A binder for this type II toxin-antitoxin system RelE/ParE family toxin from Alphaproteobacteria faces a mixed chemical problem. The site combines hydrophobic patches with a helix where acidic and basic residues lie close together, so a charge that suits one neighbour may repel the next.

Target sequence: MTTPLKILNAVFYVTKTDKRPVREWLMDLSREDRRTIGEDIATLEFSWPVGKPRCSPIAGVTGLYEVRSNISSGRIARVLFVLIGSQMVLLHGFVKKTQKTPSKELDLAKSRMKEVKRHET

Starting minibinder, 65 residues: MKLSREEQLLQLILEDPELKKSYNSTFLMFLDEFENVDESSPEFIAAQREFFRRFARKYLEVNYQ

The predicted pose of the binder on its target:
């Protein structure tokens, strides 16, 4: 058994008012669903790159990715993130039953991604 | 009978200070309790161990299954 090493480090996007929207969203979920999402994110941290069905890039949006978690009641939790070096910056989380990510969710994540990338440049 | 692959990975995480620190940092991000966490409490240790165990299962599914 080879020793698994952390390739990415997940961090929460933080607003100018020191809020963590993804963390707040996670705390509104059940304990079990929150754990499932955390385990899937940890898997990405130690196994990157990871492909479908667990993780995929967002078509048409360079640098934006989605990790998907099968949570309770047959729902899919989705967390949009950007990679900044080895940091996996968690931008936006939501729960949808549809296959496609709604434009509302994408627009929010894109806005946050631009903010994060501007600080890196 | 030897330990399962899942149990072997769990033991590796718990016994390697660097690895345990890495996994614990992610566990803390998703902790149900957000204030006054006592990391020496039996409740915390049990939750931490369960998180590590579930991770070990998923990691093996992604990389070795």
């Amino acid at each position: 058994m080879t020793t698994p090493l952390k390739i990415l480090n997940a961090v929460f996007y933080v607003t100018k008012t020191d809020k963590r929207p993804v963390r707040e969203w996670l705390m509104d979920l059940s304990r079990e669903d929150r754990r499932t999402i955390g385990e899937d994110i940890a898997t990405l941290e130690f196994s990157w790159p990871v492909g479908k069905p667990r993780c995929s890039p967002i078509a048409g949006v360079t640098g934006l990715y989605e990790v998907r978690s099968n949570i309770s009641s047959g729902r899919i939790a989705r967390v949009l993130f950007v990679l900044i070096g080895s940091q996996m910056v968690l931008l936006h989380g939501f729960v949808k039953k549809t296959q496609k990510t709604p434009s509302k969710e994408l627009d929010l994540a894109k806005s946050r991604m631009k903010e994060v990338k501007r600080h890196e440049t | 009978m030897k330990l399962s692959r899942e149990e072997q990975l769990l033991q590796l995480i718990l016994e390697d200070p660097e690895l345990k620190k890495s996994y614990n940092s992610t566990f803390l991000m998703f902790l149900d309790e957000f204030e006054n966490v006592d990391e020496s409490s039996p409740e915390f240790i049990a939750a931490q161990r369960e998180f590590f165990r579930r991770f070990a299962r998923k990691y093996l599914e992604v990389n070795y299954q």

All structures and binding outcomes here come from a structure prediction model and its scoring of the interface, not from experiments. Each swap changes the binder and is judged against the best design so far.

## Arg54Gly

What does Arg54Gly, in the binder's third helix, do?

Predicted binding is much stronger. The arginine forms salt bridges with target Glu32 and Glu39 but lies near the positive target Arg35, whereas glycine only grazes Glu39. Relief from repulsion or crowding may outweigh the lost bridges. Among other shifts, binder Met29 gains contact with target Leu90, and binder Phe30 with target Ile37. This variant becomes the best design so far.

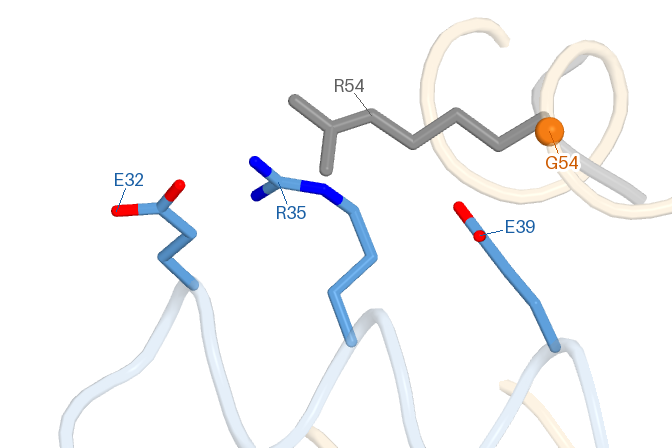
Arg54Gly, with the old side chain in gray, the new residue in orange, and target Glu32, Arg35 and Glu39 in blue. In every panel, a dashed line is a polar contact in that particular model; the text counts only contacts that most of the models share.

## Arg5Pro

How does Arg5Pro fare in the first helix?

The variant is inferior by the score and is dropped. Both residues merely brush target Met1, so the contacts do not explain the loss.

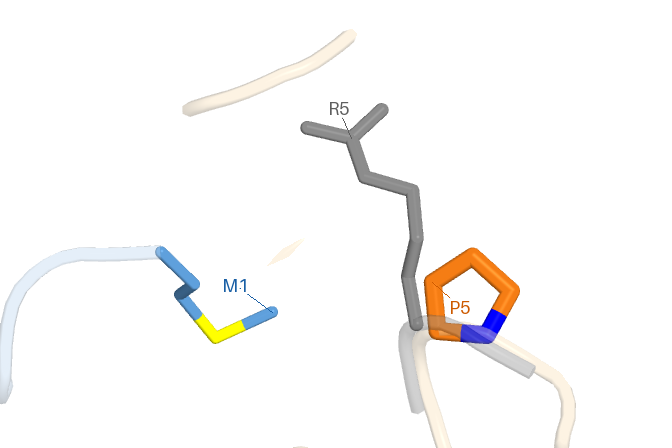
Arg5Pro beside target Met1.

## Tyr59Leu

What follows from Tyr59Leu in the third helix?

Predicted binding is greatly reduced, so tyrosine stays. Its ring rests against target Pro4 and Phe46, while leucine keeps Pro4 but trades Phe46 for target Thr43. A smaller aliphatic side chain probably cannot replace the aromatic packing.

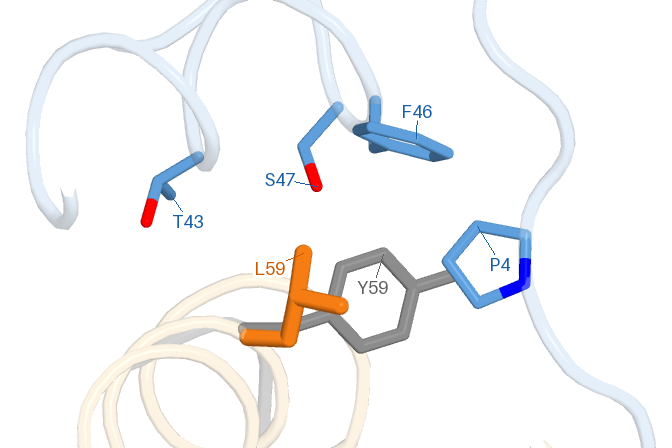
Tyr59Leu among target Pro4, Thr43, Phe46 and Ser47.

## Phe34Leu

In the loop after the second helix, what is the effect of Phe34Leu?

Predicted binding is weaker, and the swap is discarded. Phenylalanine lies against target Arg31, but leucine finds no stable partner, and binder Leu31 loses its contacts with target Arg31 and Arg35. The flat ring, a good surface for arginine, may help seat the loop.

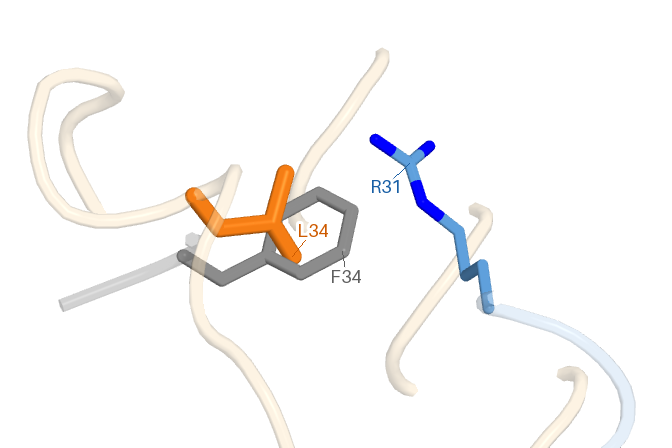
Phe34Leu near target Arg31.

## Thr26Asp

How does the design respond to Thr26Asp in the second helix?

It is far inferior by the score, so threonine remains. Threonine nestles against target Ala42 and Glu45 and hydrogen-bonds to the latter. The aspartate variant cannot be placed reliably on the target, leaving its contacts unknown. Repulsion from the Glu45 carboxylate is a plausible cause.

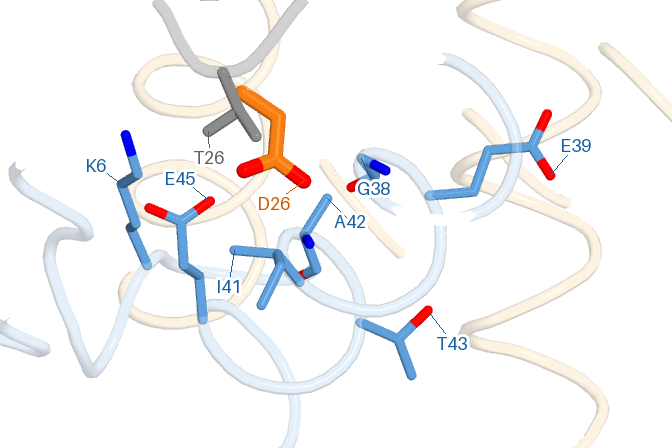
Thr26Asp laid onto the earlier design's pose, with target residues including Lys6, Ala42 and Glu45.

## Lys58Gly

What happens with Lys58Gly in the third helix?

Predicted binding is much weaker, and lysine is retained. Although near the positive target Arg54, it forms salt bridges with target Glu39 and Asp40 and hydrogen-bonds to the backbone of target Thr36. Glycine only skims target Thr43 and Arg54. The acidic patch appears to need a long, positive side chain.

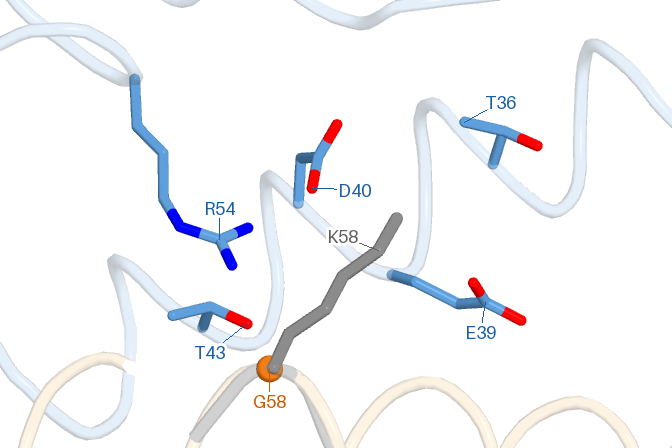
Lys58Gly with target Thr36, Glu39, Asp40, Thr43 and Arg54.

## Glu50Asp

Does Glu50Asp, also in the third helix, make a difference?

It reduces predicted binding and is not kept. Glutamate lies along target Arg35 and forms a salt bridge with it, while aspartate scarcely reaches target Arg35 or Glu39. The charge is the same, but the side chain is probably too short to deliver it.

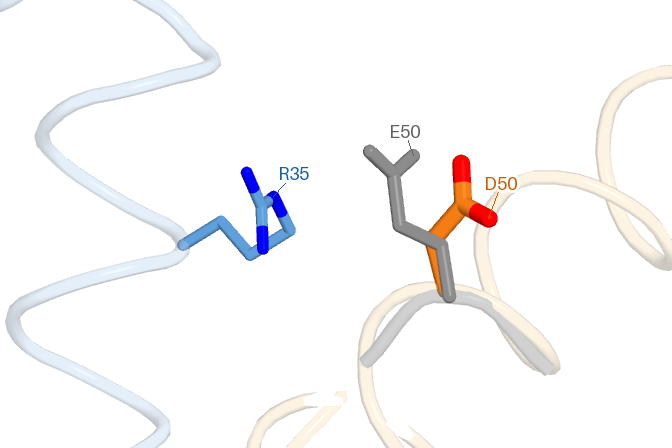
Glu50Asp next to target Arg35.

## Arg5Asn

Back in the first helix, how does Arg5Asn compare?

Predicted binding is weaker, so arginine stays. Asparagine makes fuller contact with target Met1, yet elsewhere binder Leu31 and Phe34 lose target Arg31. Both asparagine and proline favor helices less than arginine does, which might account for both results.

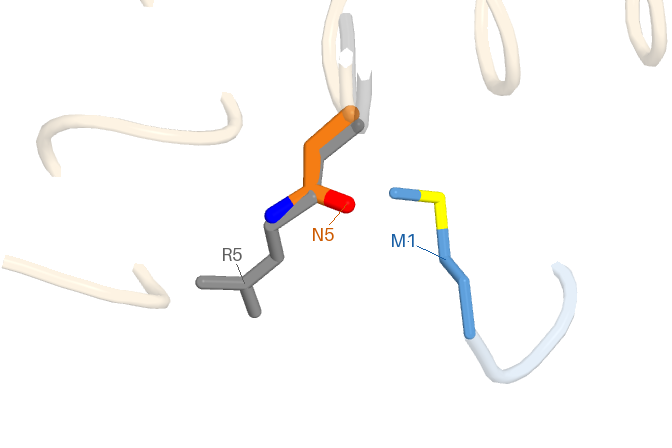
Arg5Asn alongside target Met1.

## Asn63Gln

What comes of Asn63Gln at the end of the third helix?

This variant is inferior by the score and is set aside. Asparagine hydrogen-bonds to target Ser47, which glutamine hardly meets, suggesting that the extra length misplaces the amide. Binder Asp32 gains salt bridges with target Arg31 and Arg34, but binder Leu31 loses its packing.

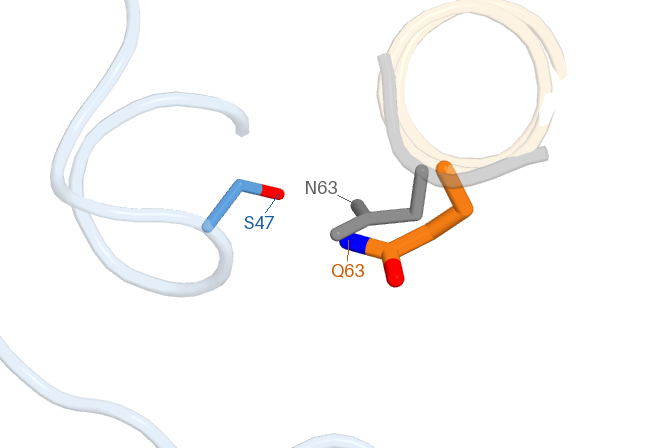
Asn63Gln beside target Ser47.

## Tyr23Val

Where does Tyr23Val, in the second helix, leave the design?

Predicted binding is improved, making this the best design so far. Valine sits against target Phe46, as tyrosine does. Although some contacts elsewhere disappear, binder Leu19 now reaches target Pro4 and Phe46, and binder Thr26 hydrogen-bonds to target Lys6. The smaller side chain may let its neighbours settle closer.

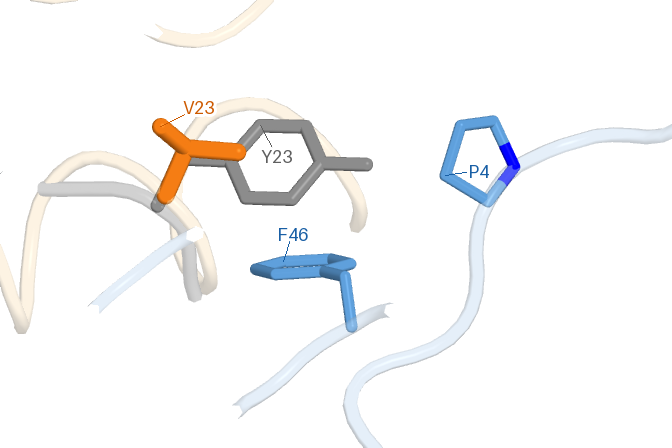
Tyr23Val with target Pro4 and Phe46.

## Asp32Pro

What does Asp32Pro do in the loop after the second helix?

The variant is superior by the score and becomes the best design so far. Aspartate contacts target Met27, and proline adds target Arg23. Binder Leu31 and Glu33 also gain packing against target Arg31, and Leu31 against target Arg35. Proline's restricted backbone may hold the loop in a shape that fits.

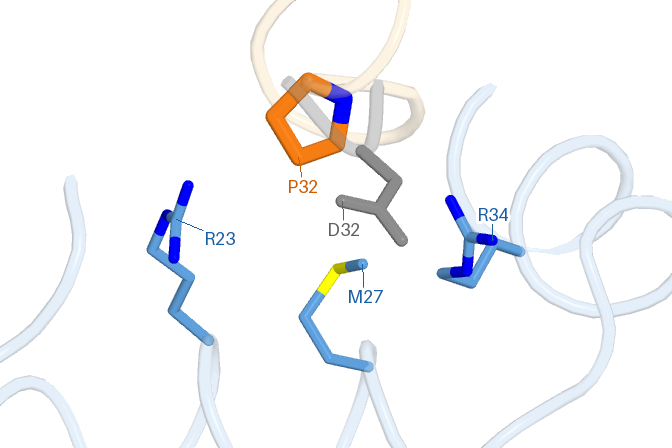
Asp32Pro among target Arg23, Met27 and Arg34.

## Lys58Arg

How does Lys58Arg perform in the third helix?

Predicted binding is essentially unchanged, so lysine stays. Arginine keeps the salt bridges to target Glu39 and Asp40, loses the hydrogen bond to target Thr36, and adds packing against target Thr43 and Arg54. Alongside the glycine result, this suggests that charge and reach matter most.

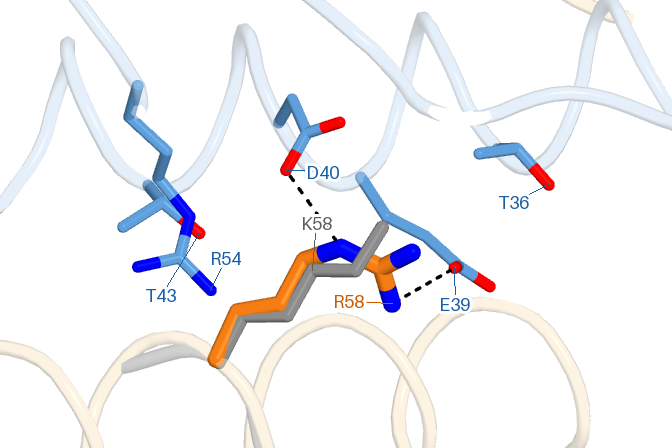
Lys58Arg with target Thr36, Glu39, Asp40, Thr43 and Arg54.

## Glu33Trp

What is the result of the loop swap Glu33Trp?

Predicted binding is reduced, and glutamate remains. It forms salt bridges with target Arg31 and Arg34, whereas tryptophan lies against target Arg23 and Met27. Binder Pro32 loses Arg23, and binder Leu31 loses target Arg31 and Arg35, so the bulky ring may displace its neighbours.

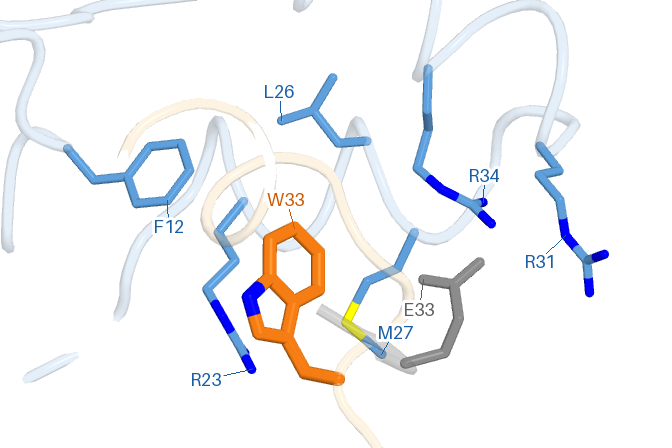
Glu33Trp with target residues including Arg23, Met27, Arg31 and Arg34.

## Tyr64Asn

Does Tyr64Asn, in the binder's tail, matter?

The two designs are about level by the score, and the swap is not adopted. Tyrosine only brushes target Thr2 and asparagine has no lasting contact, so this position seems to contribute little.

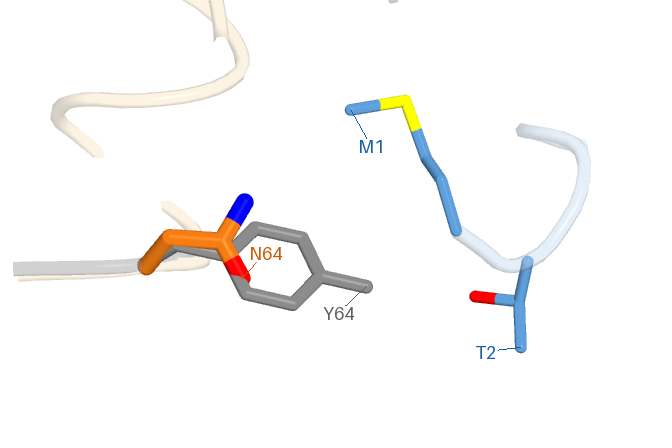
Tyr64Asn near target Met1 and Thr2.

## Ser22Asp

In the second helix, what does Ser22Asp bring?

Predicted binding stays about the same, and serine is kept. Either residue rests against target Lys6 and makes a backbone hydrogen bond to it. Binder Ser25 and Thr26 lose their hydrogen bonds to that lysine, perhaps offsetting any attraction from the new negative charge.

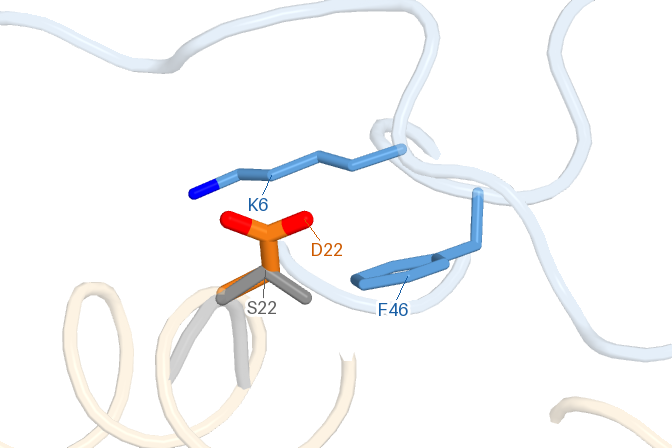
Ser22Asp with target Lys6 and Phe46.

## Glu33Gln

How does Glu33Gln fare in the loop?

Predicted binding is effectively unchanged, so glutamate stays. Glutamine gives up the salt bridges and only grazes target Arg31 and Arg34. Those bridges therefore seem dispensable, which points to bulk as the likelier trouble with tryptophan.

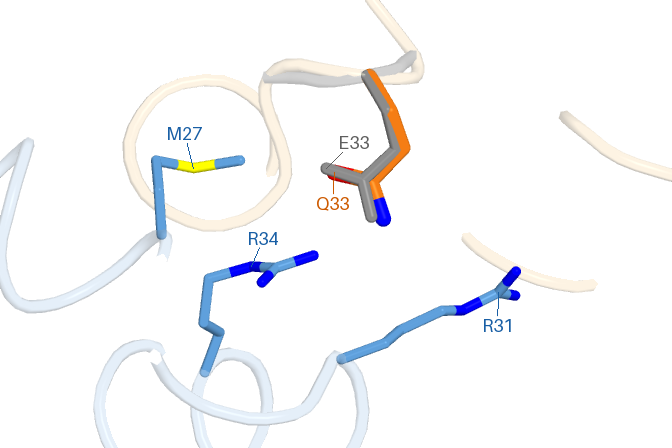
Glu33Gln beside target Met27, Arg31 and Arg34.

## What this target wants from a binder

The best design overall carries Arg54Gly, Tyr23Val and Asp32Pro, and its predicted binding is much stronger than that of the start.

Final sequence: MKLSREEQLLQLILEDPELKKSVNSTFLMFLPEFENVDESSPEFIAAQREFFRGFARKYLEVNYQ

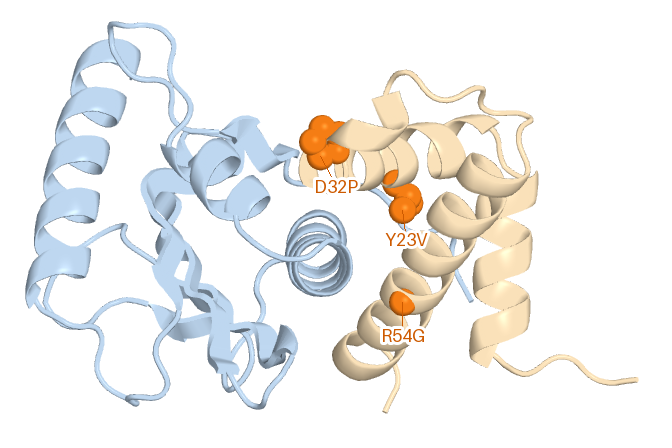
The final complex, with the target in pale blue, the binder in pale orange, and side chains that differ from the start as orange spheres.

The predictions favor aromatic rings at binder position 59, against target Pro4 and Phe46, and at position 34, against target Arg31. They also favor well-matched polar groups on the binder: Thr26 for target Glu45, Glu50 for target Arg35, Asn63 for target Ser47, and lysine or arginine at 58 for target Glu39 and Asp40. Binder Met29, Phe30, Phe51 and Phe55 supply further modelled packing, though no swap tests them.

Elsewhere on the binder, the predictions prefer glycine to arginine at 54, valine to tyrosine at 23, and proline to aspartate at 32, while tolerating Asp22, Gln33 and Asn64. They disfavor aspartate at 26 or 50, leucine at 34 or 59, glycine at 58, glutamine at 63, tryptophan at 33, and poor helix formers at 5. A modelled salt bridge is thus best judged together with the charges and packing around it.